# Interface changes in a nanobody designed against a Rhodospirillaceae ferredoxin

The target was ferredoxin from Rhodospirillaceae.

Target sequence: MTDRAIYPADLATACTKKAGQKYQPSNGTEGWCFIEAWCVDCARDAAHRADPALGDGCAILATTMALRVDDEDYPIEWQFGPDGQPRCTAFTAEGMPERCHHTDDLFGGGS

Starting nanobody, numbered sequentially along the chain: DVQLQASGGGSVQAGGSLRLSCVASQNISHFPYLGWYRQVPGSQRERVALIVYHMTEYAGSVEGRFTISRDNAKNSIYLQMNNLKPEDSAVYYCRAVDNEPYWGQGTQVTVSS

Predicted structure:
């Protein structure tokens, strides 16, 4: 169980059958809970948090607000996890290189 | 109902440039999602450039070479394509979404080596 869970245990258990399926919050309150659990600590949105006028935000977050969940381009990164909890699979803690899987100095030194 | 008309495709040699245009039949300045996609026959469409709200995103294969933009006065979306490569050859489609998705008809881009 992660410290980012937003569903009560009953609801999470009921959603385990949806594991891997795209997740869209059912209402604005759930949406805000998810953003507070994941996006406010995520490196992908850090520049926007530091400078809302000039900093780039998370395109995944923006796209989930622009598209319906049944759109083929709705981000798969927002999905139900194996425990039935909504999660962002692209989450990157602040101070970590974004989607870095390379061993070169440019990415390895970005800590 | 919005209709999108894409144009500006053609044949060009590698290293060349093209500018695609997509004109909407009505005002789309409030649409939160605008994109350019491309498709090679037998493959799925690939998103190459996106404006979502105020942000732009590009596929890694075109970043630094392609620029998406909009001109709200002309109800138009553009794709400036520089330093074209043969692998950029495809049918290009524009897309605009405000709750409902709308697609333009394709415009062919052919890049010869």
């Amino acid at each position: 169980m992660t410290d980012r869970a937003i569903y009560p245990a009953d609801l999470a258990t009921a959603c385990t059958k949806k594991a891997g399926q795209k997740y869209q919050p059912s209402n604005g309150t759930e949406g805000w809970c998810f953003i507070e659990a994941w996006c406010v600590d995520c490196a992908r949105d850090a520049a926007h948090r530091a400078d809302p006028a000039l900093g780039d935000g998370c395109a995944i977050l923006a796209t989930t607000m622009a598209l319906r969940v049944d759109d083929e381009d709705y981000p798969i990164e927002w999905q139900f996890g194996p425990d039935g909890q909504p999660r962002c699979t692209a989450f990157t803690a602040e101070g970590m290189p974004e989607r870095c899987h390379h061993t070169d100095d440019l990415f390895g030194g970005g800590s | 109902d919005v209709q999108l008309q894409a144009s500006g495709g053609g044949s060009v040699q590698a290293g060349g440039s093209l500018r695609l245009s997509c004109v909407a039949s009505q005002n789309i300045s409030h649409f939160p999602y605008l994109g350019w996609y491309r498709q090679v026959p037998g493959s799925q469409r690939e998103r190459v450039a996106l404006i979502v709200y105020h942000m732009t995103e590009y596929a890694g294969s075109v970043e630094g070479r392609f620029t998406i933009s909009r001109d709200n006065a002309k109800n138009s979306i553009y794709l400036q394509m520089n330093n074209l490569k043969p692998e950029d050859s495809a049918v290009y489609y524009c897309r605009a979404v405000d709750n409902e998705p709308y697609w333009g008809q394709g415009t062919q881009v052919t890049v010869s080596s």

All structures and outcomes described here were computed, and none was tested experimentally.

## The CDR3 salt bridges

The first variant, Arg95→Ser in CDR3 of the binder, was expected to reduce affinity greatly. Arg95 had formed salt bridges with target Asp71 and Asp73, and with serine the nanobody could not be placed reliably. A short, neutral side chain presumably could neither reach these carboxylates nor balance their charge.

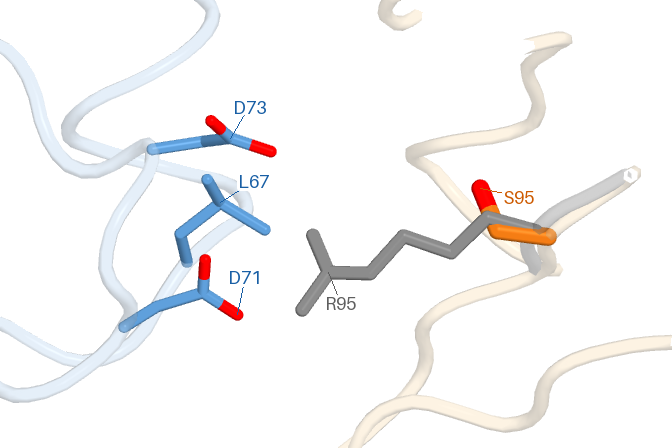
Arg95→Ser overlaid on the earlier pose near target Leu67, Asp71 and Asp73, with the old side chain gray, the new one orange and target residues blue. Only one of the repeated predictions is pictured each time, with dashes for its possible hydrogen bonds; some don't hold up in repeat predictions, and the text doesn't count them.

## CDR1 and CDR2 along the target helix

Val52→Gly in CDR2 came out far behind the starting design in the prediction. Valine had rested against target Ala62, whereas the glycine variant had no well-defined binding mode. Removing the side chain probably left a gap over the helix and may also have loosened the loop.

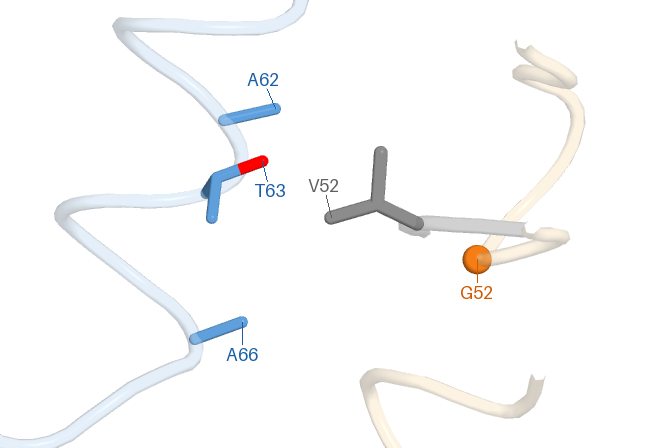
Val52→Gly overlaid on the earlier pose, with target Ala62, Thr63 and Ala66.

Tyr53→Trp was computed to be favorable, and this variant became the current lead. Tyrosine had contacted only target Ala62. Tryptophan kept that contact, extended to Met65 and Ala66, and formed a hydrogen bond to the Ala62 backbone. The indole seemed well suited to this site, offering a broad nonpolar face together with an NH donor for a backbone left accessible by small side chains.

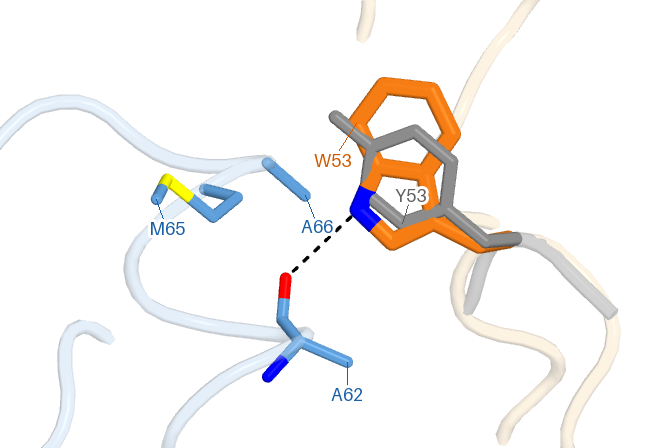
Tyr53→Trp beside target Ala62, Met65 and Ala66.

On the Trp53 background, Tyr33→Asn in CDR1 was computed to be strongly unfavorable. The tyrosine had lain across target Thr63, Ala66 and Leu67, and no dependable complex emerged without it. A small polar amide was probably a poor cover for this largely nonpolar patch.

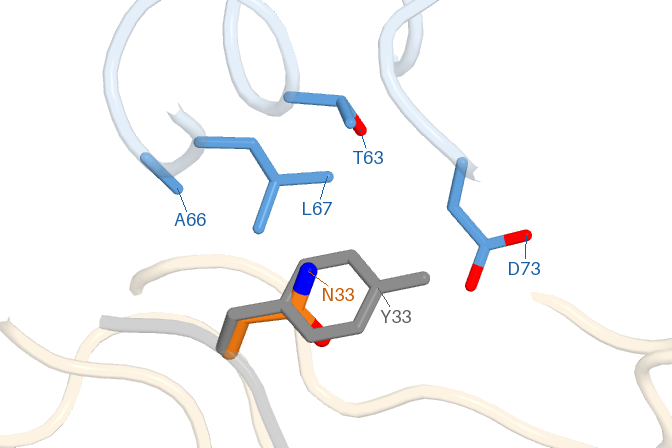
Tyr33→Asn superimposed on the earlier pose, with target Thr63, Ala66, Leu67 and Asp73.

The adjacent change Pro32→Phe fell far behind the current lead in the prediction. Proline had touched target Ala66, while phenylalanine left the placement of the binder uncertain. The larger ring may have crowded the helix, or CDR1 may have depended on the backbone restraint that proline provides.

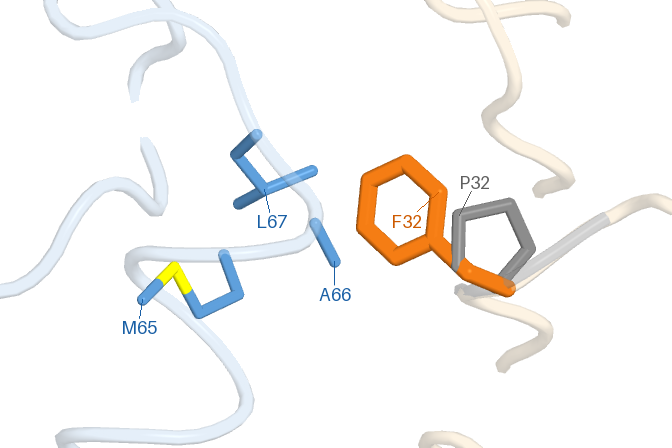
Pro32→Phe overlaid on the earlier pose near target Met65, Ala66 and Leu67.

Tyr33→Lys was expected to reduce affinity sharply. The ring's contacts with target Thr63, Ala66 and Leu67 gave way to an unresolved interface. Although the target carried acidic residues nearby, a flexible, positively charged chain was apparently no substitute for a flat aromatic surface.

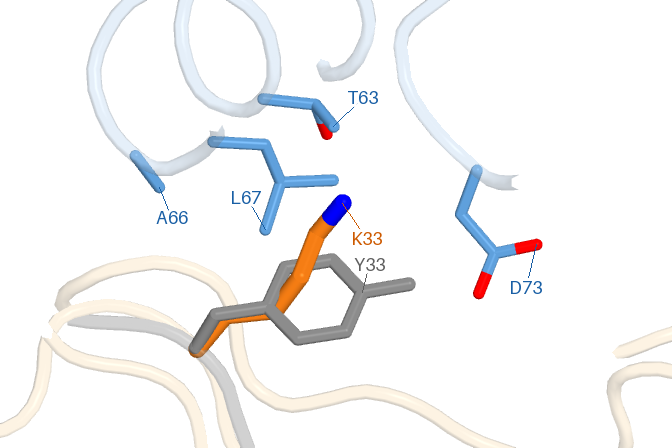
Tyr33→Lys on the earlier pose, with target Thr63, Ala66, Leu67 and Asp73.

Trp53→Phe came out behind in the prediction. Phenylalanine still contacted target Ala62, Met65 and Ala66, but it could not donate the hydrogen bond to the Ala62 backbone. The original tyrosine had not made that bond either, suggesting that the indole NH, perhaps along with the larger ring area, accounted for the advantage of tryptophan.

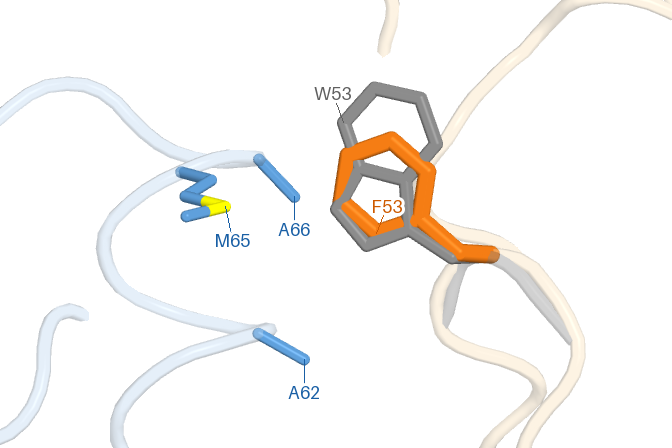
Trp53→Phe with the previous binder overlaid on the new pose, beside target Ala62, Met65 and Ala66.

The double change Pro32→Phe/Trp53→Gly was computed to be highly unfavorable. The binder shifted, and Phe32 met target Ala62 where proline had met Ala66. Gly53 made no lasting contact, giving up both the packing and the hydrogen bond of tryptophan. Phe32 alone had already fared poorly, and removing the bulk at position 53 did not rescue it.

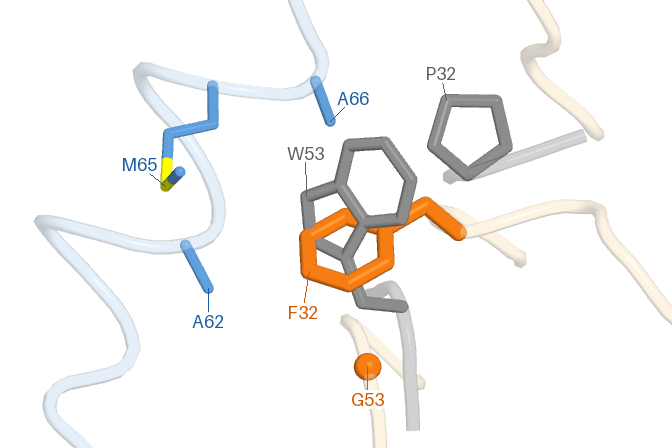
Pro32→Phe/Trp53→Gly near target Ala62, Met65 and Ala66.

## The nonpolar surface from Ala62 to Leu67 of the target

Val97→His in CDR3 was expected to reduce affinity substantially. Valine had sat against target Leu67, but the histidine variant yielded no trustworthy arrangement of the two chains. The bulkier imidazole may have been hard to accommodate beside the leucine.

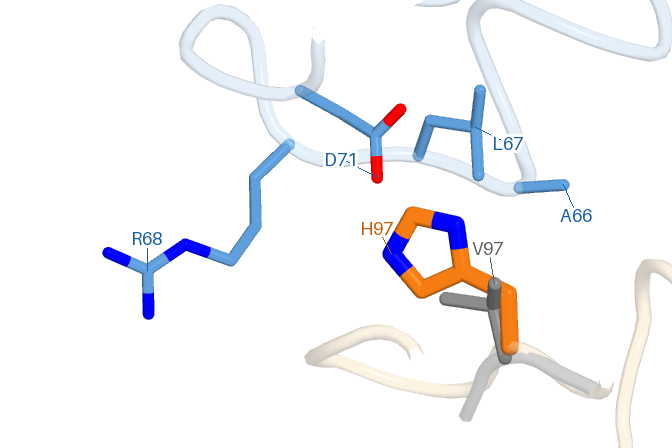
Val97→His overlaid on the earlier pose, with target Ala66, Leu67, Arg68 and Asp71.

Tyr33→Lys/Val52→Glu came out far behind in the prediction. The original pair had covered target Ala62, Thr63, Ala66 and Leu67, and with the charged pair the binder had no clear docking position. Burying charges against this surface would probably be costly. Because Lys33 alone had caused a large setback, the effect of Glu52 could not be separated.

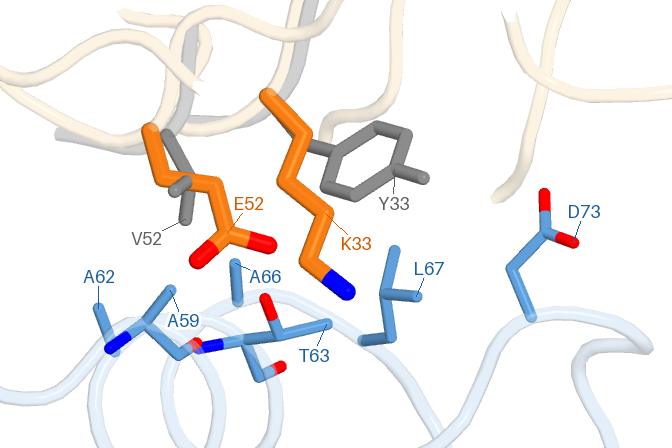
Tyr33→Lys/Val52→Glu on the earlier pose, with target residues including Ala62, Thr63, Ala66 and Leu67.

## The loops flanking the target helix

Glu57→Val/Glu100→Trp was computed to be strongly unfavorable. In the current lead, binder Glu57 touched target Ala59 and binder Glu100 formed a salt bridge with target Arg68. The variant could not be positioned with confidence. Loss of the salt bridge was a plausible cause, although neither change was examined alone.

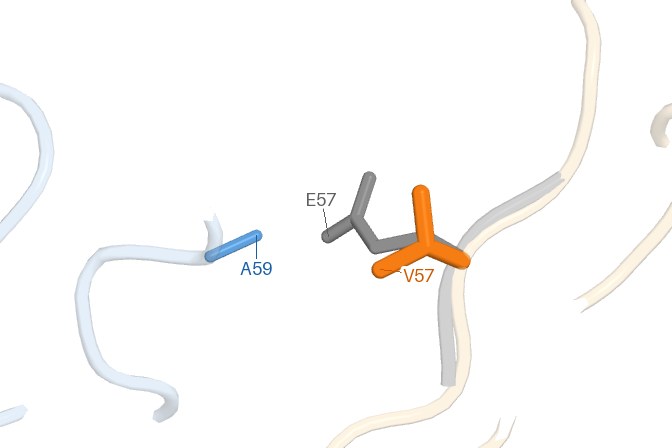
The Glu57→Val change overlaid on the earlier pose beside target Ala59.

Met55→Glu in CDR2 was expected to reduce affinity greatly. Methionine had lain against target Gly57 and Ala59, and glutamate left the binding geometry undetermined. A pliable nonpolar chain can settle onto such a shallow surface, whereas a carboxylate would have to shed water and might be repelled by target Asp56.

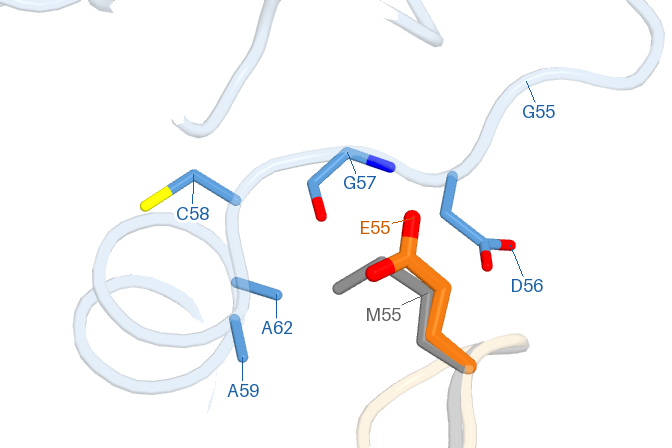
Met55→Glu on the earlier pose, with target Gly55 through Ala59 and Ala62.

Thr56→Ile/Glu57→Arg came out ahead in the prediction, and both changes were carried into the current lead. Binder position 56 made no persistent target contact before or after. Arg57 retained the contact with target Ala59 and added a salt bridge to target Asp56 and a hydrogen bond to the backbone of target Gly57. Elsewhere, framework Arg47 gained a contact with target Phe107. Reversing the charge beside an acidic loop was the likeliest explanation, but this variant did not isolate it.

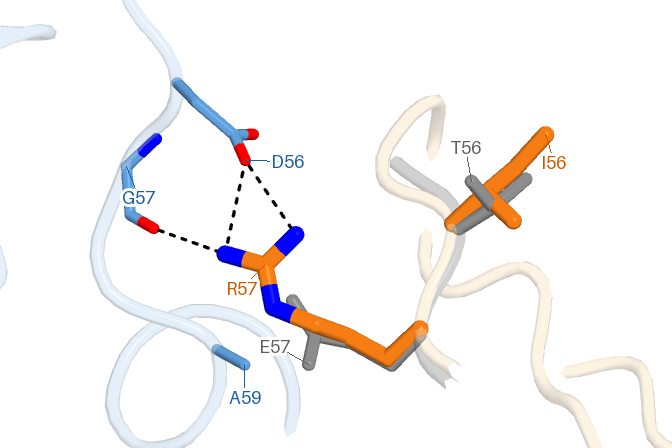
Thr56→Ile/Glu57→Arg with the previous binder overlaid on the new pose, near target Asp56, Gly57 and Ala59.

## The target's C-terminal segment

Tyr58→Trp was computed to be highly unfavorable relative to the current lead. Tyrosine had only grazed target Asp105 and Phe107, yet no reliable complex was obtained with tryptophan. Such marginal contacts did not explain the size of the effect.

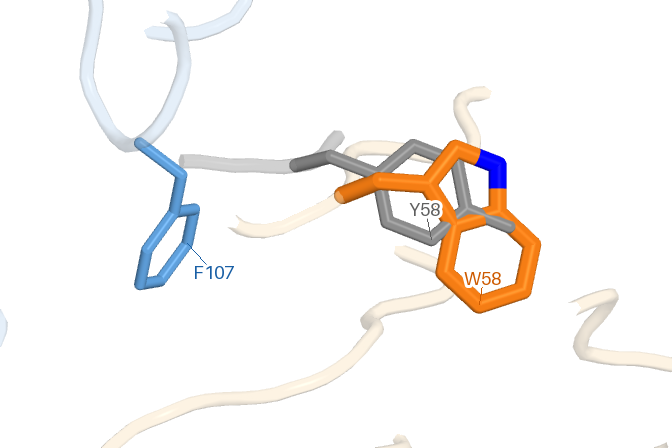
Tyr58→Trp beside target Phe107.

## CDR1 and CDR3 around target Leu67

Tyr33→Ile came out far behind in the prediction. With isoleucine replacing the ring that had covered target Thr63, Ala66 and Leu67, the binder's orientation became uncertain. Taken with the asparagine and lysine variants, this suggested that hydrophobicity alone was insufficient and that the reach or flat shape of tyrosine mattered.

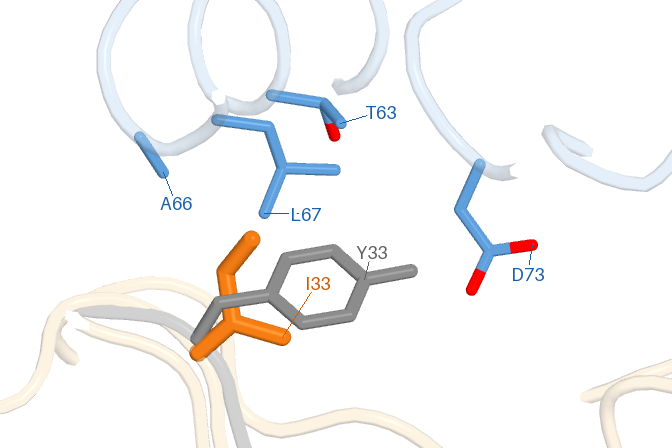
Tyr33→Ile superimposed on the earlier pose, with target Thr63, Ala66, Leu67 and Asp73.

Val97→Ser was expected to enhance affinity and was incorporated into the current lead. Serine only brushed target Leu67, against which valine had packed, and binder Trp53 lost its contact with target Ala66. However, binder Asn99 gained a backbone-to-backbone hydrogen bond with Ala66 and a contact with target Arg68. A smaller residue may have let CDR3 settle against the end of the helix, which would also fit the poor result with the larger histidine.

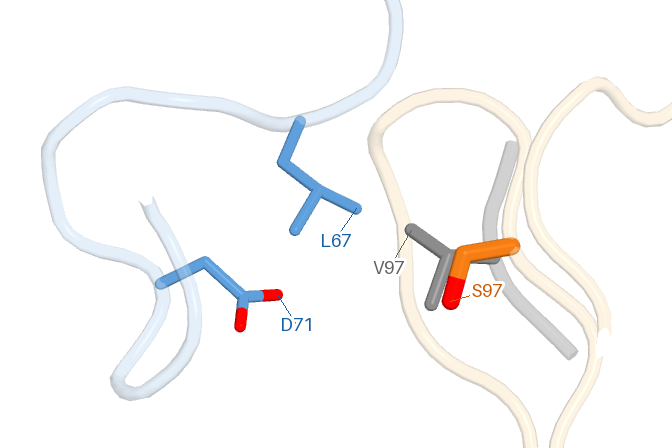
Val97→Ser near target Leu67 and Asp71.

## CDR2 and the loop around target Asp56

Arg57→Glu, which restored the starting residue while keeping Ile56, was expected to reduce affinity sharply. In the current lead, arginine formed salt bridges with target Asp56 and Asp105, hydrogen-bonded to the target Gly57 backbone and touched Ala59. With glutamate, no convincing binding mode remained, plausibly because of repulsion from the aspartates. This supported arginine as the useful part of the earlier double change.

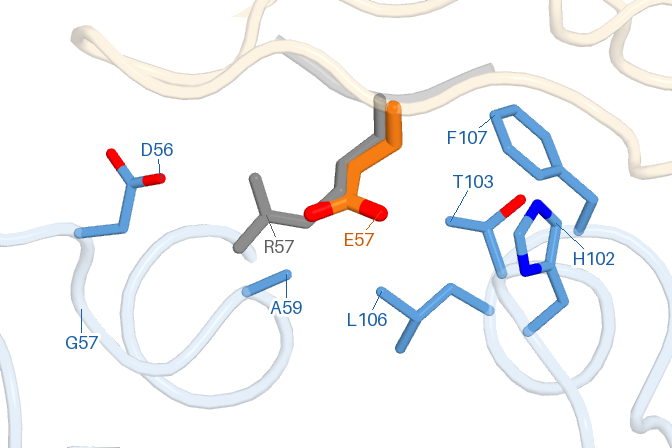
Arg57→Glu with target residues including Asp56, Gly57, Ala59 and Phe107.

Arg57→Tyr was computed to be unfavorable. Tyrosine preserved the hydrogen bond to the target Gly57 backbone and lay against Gly57, Cys58, Ala59 and Ala62, but the salt bridges were gone. Binder Trp53 regained target Ala66 while losing its packing against Ala62, and binder Arg47 and Val52 lost contact with target Asp73 and Thr63, respectively. Broader packing at position 57 apparently did not make up for the missing positive charge.

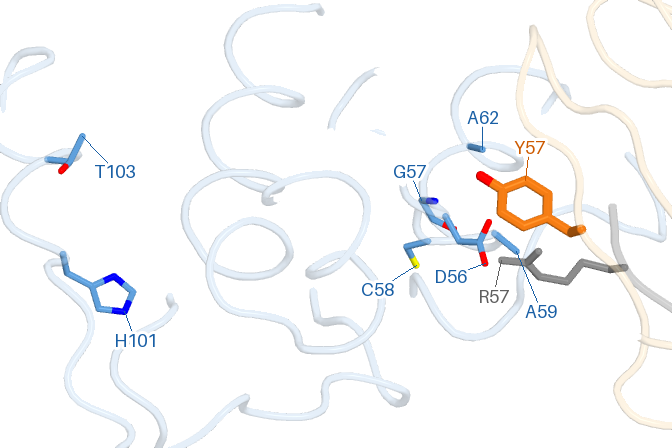
Arg57→Tyr with target residues including Asp56, Gly57, Cys58, Ala59 and Ala62.

## The interface as a whole

The best design carried Tyr53→Trp/Thr56→Ile/Glu57→Arg/Val97→Ser. It came out far ahead of the starting nanobody in the prediction, and its interface was modelled with moderate confidence.

Final sequence: DVQLQASGGGSVQAGGSLRLSCVASQNISHFPYLGWYRQVPGSQRERVALIVWHMIRYAGSVEGRFTISRDNAKNSIYLQMNNLKPEDSAVYYCRASDNEPYWGQGTQVTVSS

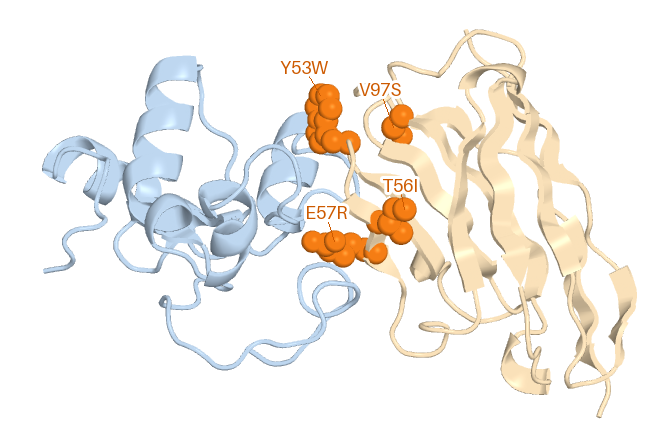
The final complex, with the target pale blue, the binder pale orange and side chains that differ from the start as orange spheres.

The predictions favored a binder that covered the target's nonpolar helical face and met the charged residues around it with opposite charges. On the helix, they preferred the binder's compact Pro32 and Val52, the aromatic Tyr33, and Trp53 with its large ring and hydrogen-bond donor, while nonpolar Met55 extended the contact onto the adjoining loop. Around this core, they favored arginine at binder position 95 for target Asp71 and Asp73, and at position 57 for target Asp56 and Asp105. A small serine at position 97 was preferred, apparently because it allowed Asn99 to pair with the target backbone.

Binder Glu100 opposite target Arg68 appeared worth keeping, although its contribution, like that of Ile56, was never isolated. Binder Tyr37, Arg47 and Leu50 supplied further contacts around target Asp73 and Phe107 but were not varied. The predictions argued against acidic residues at binder positions 55 and 57, against the larger rings tried at 32, 58 and 97, and against giving up the side chains of Tyr33, Val52 or Arg95.